Review of a nanobody designed against a bacterial FeoA domain protein

Starting nanobody: QVQLQESGGGLVQAGGSLRLSCAASEHIFGIFQMGWFRQAPGKEREFVAAIDWDDGDTYYADSVKGRFTISRDNAKRTQYLQMSSLKPEDTAVYYCAAQEWDSSQQYAGSRVYWGQGTQVTVSS

FeoA target: MPLTFAATGEVNTIKAVRGRNETVRFLESMGFVEGAAITVVSKLAGNLIVNVKDARVALNKDLASKIMI

Co-folded model of the target and the binder:
């Protein structure tokens, strides 16, 4: 499912990153890769704040929708 | 009070088709994404499909890719799930989901609204 449907505080595993090649490359360069653990920390001001590989990253809803869990 | 109303469920033979509809009440503000989940007896609810409300981008579970198509009509606040090449394994209660995004509030997260469910039964 898209990451946007995840509950806050729930640990999920990334299944795939969807979208155009440049979007996929960008997200993968940030650590969003298949098999990585991801947690939605909060959903604020039009963004998902996520924890991936011990880093906090802000994703807009469009980017977050491309991350399948 | 947000309400989602599913329709279009029923009994169909394997290989058949159904079209599900889900209408959102006029009181759903800030909906950015809608979708379908399903739950078979004794199983957990699983994701089926989703659609982004603004640009119409679609997302599918691997088990339904190429067989199911999600679409929307923004003017009617309605989403549709066209199900084709149905299998007995598709038998479940199908739940409409709508996701609200509140970008204006300090404490707001996304909120998911659920329909009551519509039964889809695929006989062999």
């Amino acid at each position: 499912m898209p990451l946007t449907f995840a509950a806050t505080g729930e640990v999920n595993t990334i299944k795939a990153v969807r979208g155009r090649n440049e979007t996929v490359r960008f997200l993968e360069s940030m650590g969003f890769v298949e098999g990585a653990a991801i947690t939605v920390v909060s959903k604020l001001a039009g963004n998902l704040i996520v924890n991936v590989k011990d880093a906090r990253v802000a994703l807009n809803k469009d980017l977050a929708s491309k991350i399948m869990i | 009070q947000v309400q989602l109303q599913e329709s279009g469920g029923g009994l169909v033979q394997a290989g058949g088709s159904l079209r599900l509809s889900c209408a959102a009440s006029e009181h759903i503000f800030g909906i950015f994404q809608m979708g379908w989940f399903r739950q078979a007896p004794g199983k957990e609810r699983e994701f089926v499909a989703a659609i982004d409300w603004d640009d119409g981008d679609t997302y599918y579970a691997d088990s339904v890719k190429g067989r199911f198509t999600i679409s929307r009509d923004n003017a009617k606040r309605t989403q549709y799930l066209q199900m084709s090449s149905l299998k007995p394994e598709d038998t479940a209660v199908y739940y409409c989901a709508a996701q609200e995004w509140d970008s204006s509030q300090q404490y707001a997260g996304s909120r998911v609204y659920w329909g009551q469910g519509t039964q889809v039964t695929v006989s062999s």

The starting design covered the target's N-terminal Met1, Pro2 and Phe5 with framework Phe37 and Phe47. CDR1 and CDR2 met the target helix carrying Lys61 through Lys66, while CDR3 Trp101 lay against target Lys43 through Leu48. Numbering is sequential along each chain, not an antibody scheme. All structures and outcomes here are model predictions, and none has been checked by experiment.

Round 1. If tested, Q33L+Q106P should come out ahead of the starting design. CDR1 Gln33 had hydrogen-bonded to target Thr4 and Ser65; leucine instead nestled against target Pro2 and Phe5, plausibly a better match for that nonpolar patch. CDR3 Pro106 only grazed the target. Both substitutions were kept, with neither tested alone.

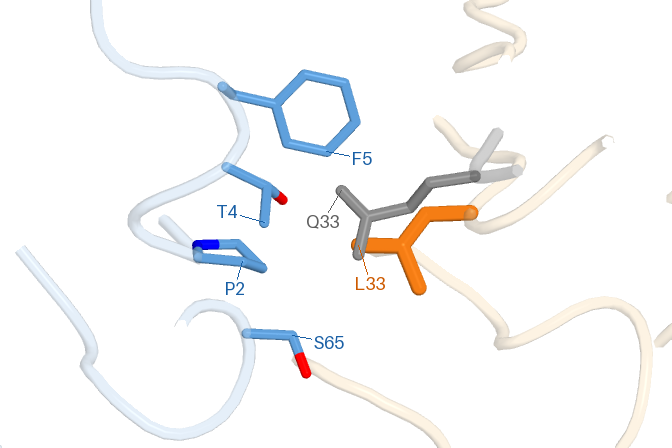
Q33L beside target Pro2, Thr4, Phe5 and Ser65, with the old side chain gray, the new one orange and target residues blue. These views use one predicted model apiece and draw its polar contacts as dashes; the text counts only contacts that most of the models share.

Round 2. On a quick computed pass, Q99A+Y107N seemed to hurt binding badly. In CDR3, alanine gave up Gln99's hydrogen bonds to target Thr4, and Asn107 only brushed target Lys43. Binder Tyr59 also lost its bond to target Ser65. Which change mattered was unclear.

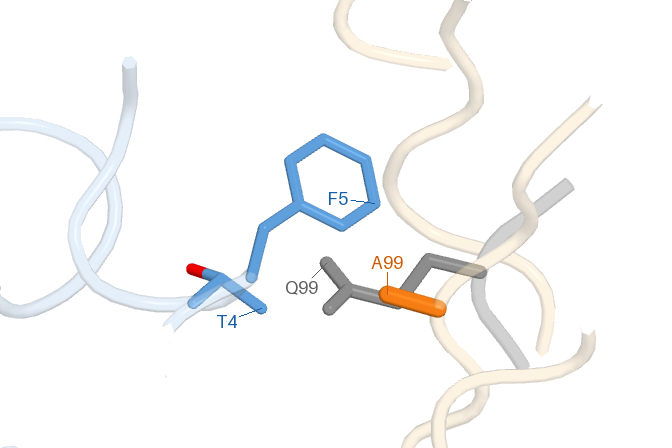
Q99A near target Thr4 and Phe5.

Round 3. Following L33Q+Y59K+Q99E, predicted binding fell sharply. The model could not place this variant reliably. CDR2 Tyr59 had rested against target Pro2, Arg18 and Ser65; lysine there may have been repelled by target Arg18 and Lys66, though Leu33's nonpolar contact was removed too.

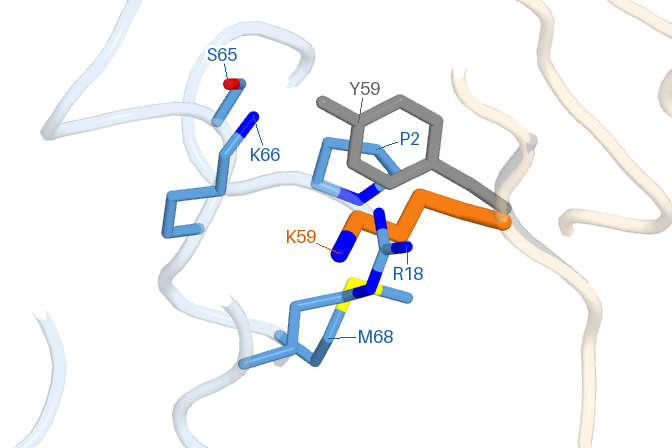
Y59K overlaid on the earlier pose, near target Pro2, Arg18, Ser65 and Lys66.

Round 4. Y107K+G109P+S110I was expected to beat the best design so far. CDR3 Ser110 had only skimmed target Lys43, whereas isoleucine lay along target Lys43, Leu44 and Ala45 and paired backbones with Lys43. Lys107 and Pro109 made glancing contact, although proline may have stiffened the loop. All three were carried forward.

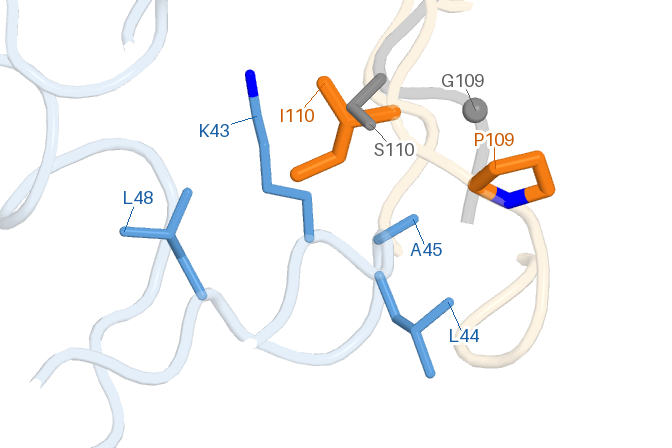
S110I and G109P beside target Lys43, Leu44, Ala45 and Leu48.

Round 5. F32E+L33F+W101M+P106L appeared to damage modelled binding severely. No dependable pose emerged. The set removed CDR1 Phe32 from target Lys61 and Ser65, and Trp101 from its site among target Thr4, Ala45, Leu48 and Lys61. Losing those rings was one plausible cause.

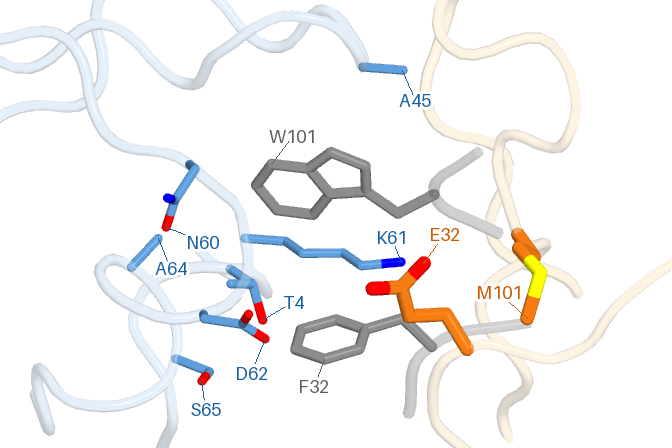
W101M and F32E overlaid on the earlier pose, near target Thr4, Ala45, Lys61 and Ser65.

Round 6. After E100Y+R111E, predicted binding was greatly reduced. Neither CDR3 position held onto the target before or after, so direct contacts did not explain it. Elsewhere, binder Asp57 swapped its salt bridge from target Arg18 to Lys66, and Tyr59 lost its bond to target Ser65.

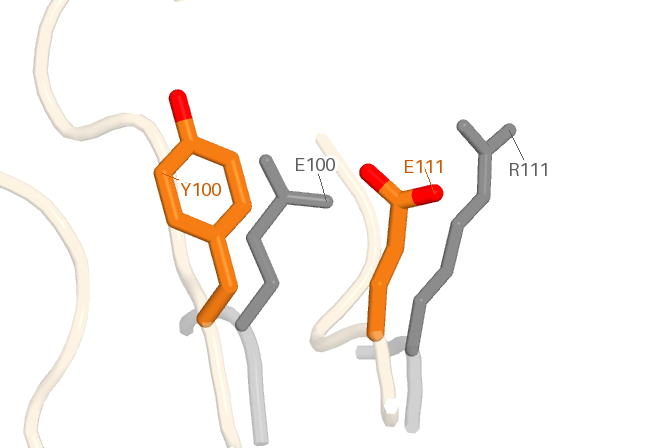
E100Y and R111E, with no target residue close enough to draw.

Round 7. If tested, L33I+Y59R+S103T+P106S should fall behind the best design so far. Ile33 retained target Phe5 but lost Pro2. Arg59 preserved much of tyrosine's contact, yet put positive charge beside target Arg18. Thr103 stayed peripheral, and Ser106 added backbone bonding to target Ala45, apparently without compensating.

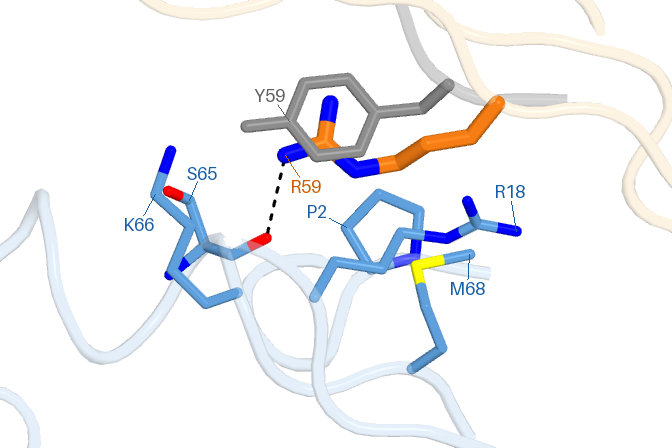
Y59R among target Pro2, Arg18, Ser65, Lys66 and Met68.

Round 8. A quick prediction for E100Y+A108S suggested much weaker binding. Ser108 retained alanine's backbone bond to target Ala45, and Tyr100 remained off the interface. Sharing E100Y with round 6 hinted that Glu100 supported CDR3's shape, but that substitution was never isolated.

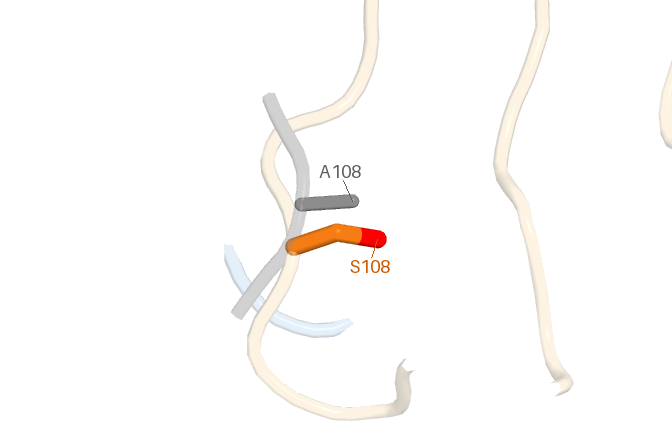
A108S, with no target residue near enough to show.

Round 9. Following A50M+T58K+P109A+I110F, computed binding was essentially unaltered. The pose shifted: CDR2 Met50 reached target Pro2, Arg18 and Met68, and Phe110 spread toward target Thr4, Leu48 and Lys61. However, positions 58 and 110 lost their backbone bonds to target Arg18 and Lys43, respectively. Gains and losses may have cancelled, and the set was dropped.

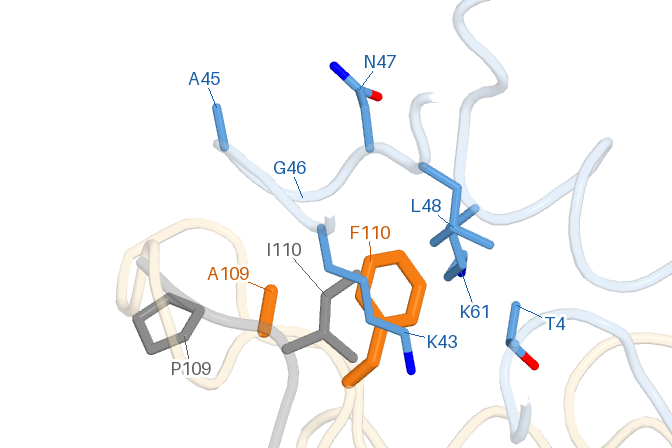
I110F and P109A near target Thr4, Lys43, Leu48 and Lys61.

Round 10. L33N+Y59D+Q99Y+D102F was expected to trail the best design so far by a wide margin. Its placement was uncertain. Small polar side chains replaced Leu33 and Tyr59, probably poor partners for target Pro2, Phe5 and Met68, while CDR3 gained bulky rings.

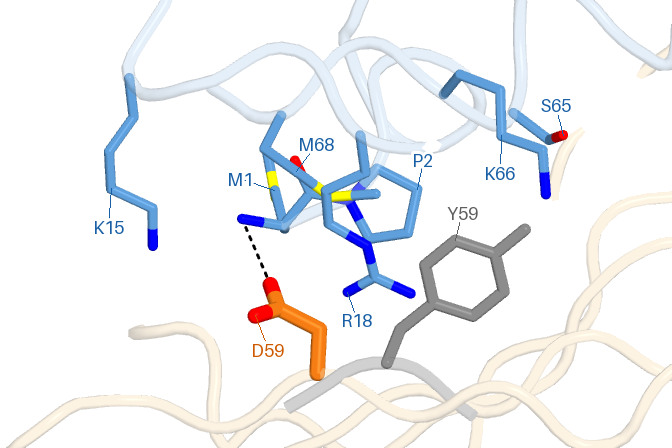
Y59D near target Pro2, Arg18, Lys66 and Met68.

Round 11. F32L+T58D+Y59S+I110V seemed to weaken predicted binding heavily. Of tyrosine's partners, Ser59 retained only target Met68, and Val110 no longer reached target Ala45. Leu32 still met target Lys61, and Asp58 preserved the backbone bond to target Arg18. Shrinking several side chains together probably loosened the fit.

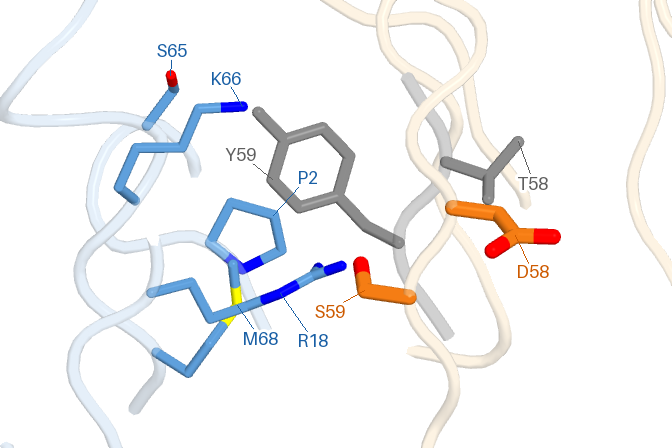
Y59S and T58D near target Pro2, Arg18, Ser65 and Met68.

Round 12. With I28T+K107N, modelled binding stayed about the same. CDR1 position 28 remained out of contact. Asn107 settled against target Leu44 and bonded to the target's Ala45 backbone, but binder Trp101 lost its own bond there, suggesting an even trade. Neither substitution was retained.

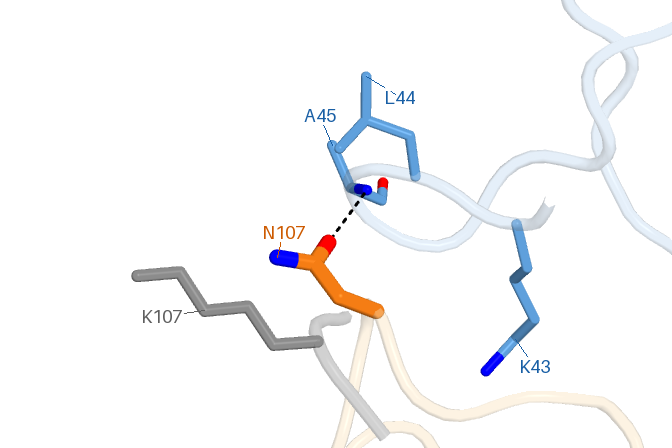
K107N beside target Lys43, Leu44 and Ala45.

Round 13. If tested, Q99D+S103P+Q105N+A108S should finish far behind the best design so far. Asp99 still bonded to target Thr4, though no longer to its backbone. Ser108 and Trp101 both lost their bonds to target Ala45, perhaps because Pro103 reshaped CDR3.

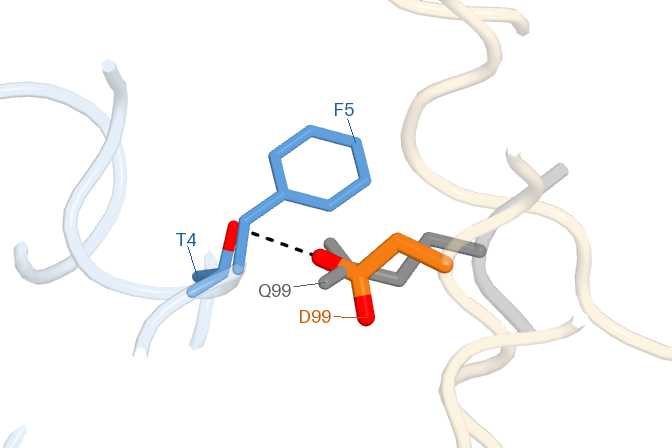
Q99D near target Thr4 and Phe5.

Round 14. At first pass, F32E+W101I+Q105L+I110F looked very harmful to predicted binding. The complex could not be modelled convincingly. Phe110 had been tolerated in round 9, so suspicion fell on replacing Phe32 and Trp101, whose rings flanked target Lys61.

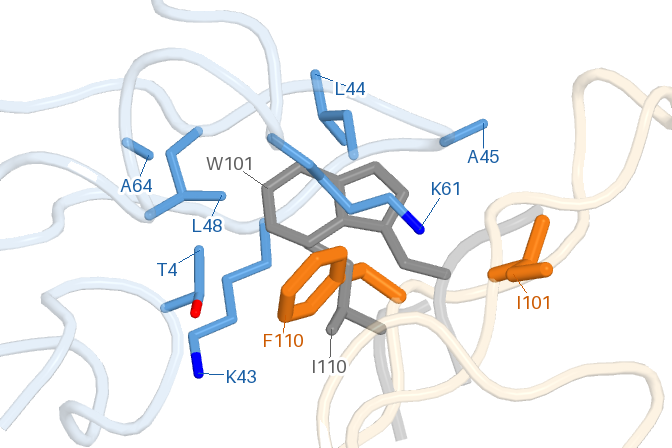
I110F and W101I near target Lys43, Ala45, Leu48 and Lys61.

Round 15. Following F32V+A50L+D57P+P109K, computed binding dropped steeply. No trustworthy pose remained. Valine removed Phe32's ring, and proline removed the CDR2 carboxylate that had paired with target Arg18; either could have contributed.

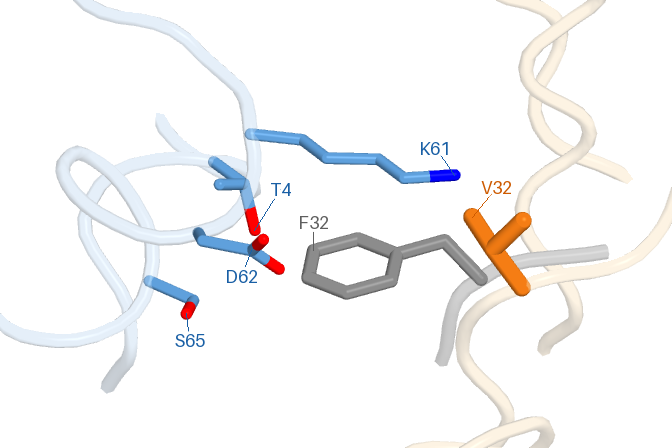
F32V overlaid on the earlier pose, near target Thr4, Lys61, Asp62 and Ser65.

Round 16. L33A+S103P was expected to land well below the best design so far. The model found no convincing arrangement. Alanine was probably too short to fill Leu33's place against target Pro2 and Phe5, although Pro103, shared with round 13, was also suspect.

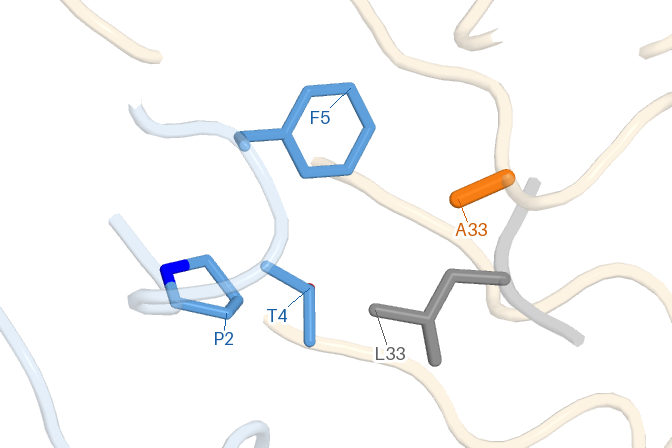
L33A near target Pro2, Thr4 and Phe5.

Round 17. A quick computed pass on Y59F+Q99A+K107N+V112T suggested improved binding. Phe59 shed the hydroxyl bond to target Ser65, but its ring lay against target Pro2, Arg18, Lys66 and Met68. Ala99 gave up bonding to target Thr4, which binder Phe32 and Leu33 now contacted. Thr112 stayed on target Phe5, and Asn107 remained marginal. All four were kept. Ala99 and Asn107 had fared badly in round 2, so their effect apparently depended on the surrounding sequence.

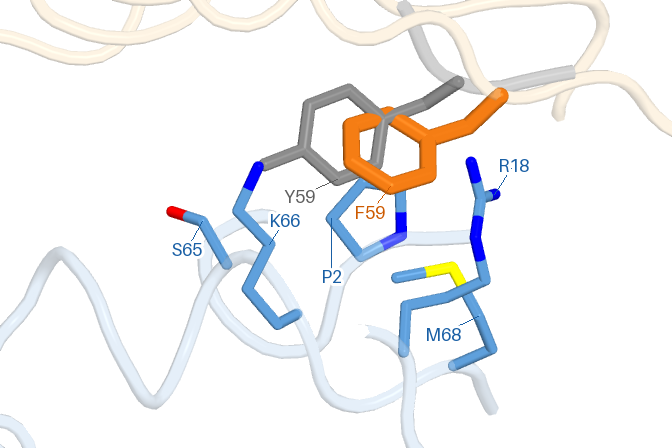
Y59F among target Pro2, Arg18, Ser65, Lys66 and Met68.

Round 18. After L33F+A108Y, predicted binding was much reduced. The binder could not be positioned with confidence. The new rings may have crowded Leu33's site at target Pro2, Thr4 and Phe5, or disturbed Ala108's backbone pairing with target Ala45.

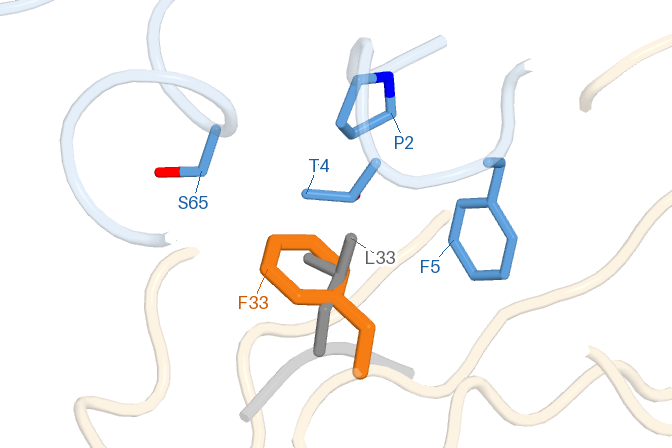
L33F near target Pro2, Thr4, Phe5 and Ser65.

The best design overall came from round 17. It carried Q33L+Y59F+Q99A+Q106P+Y107N+G109P+S110I+V112T, had a confidently modelled interface and was predicted to bind far better than the start.

Final nanobody: QVQLQESGGGLVQAGGSLRLSCAASEHIFGIFLMGWFRQAPGKEREFVAAIDWDDGDTFYADSVKGRFTISRDNAKRTQYLQMSSLKPEDTAVYYCAAAEWDSSQPNAPIRTYWGQGTQVTVSS

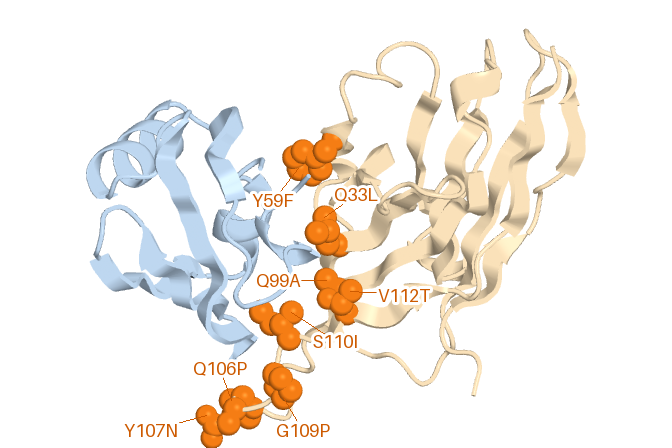
The final complex, with the target pale blue, the binder pale orange and side chains differing from the start as orange spheres.

The predictions favored nonpolar cover for the target's N-terminal patch: a medium-sized leucine at binder position 33, supported by Phe37 and Phe47, and an aromatic ring at 59 against target Pro2 and Met68. They favored retaining Phe32 and Trp101 beside target Lys61, and CDR2 aspartates facing target Arg18 and Lys66, although binder Asp54 remained near the like-charged target Asp62. Along target Lys43 through Asn47, they favored a sizeable hydrophobe at 110 and backbone pairing through Ala108 and Ile110.

Changes to avoid were polar, tiny or aromatic side chains at 33, charged or small ones at 59, proline at 103 and tyrosine at 100. Because substitutions always came in groups, these preferences remain inferences.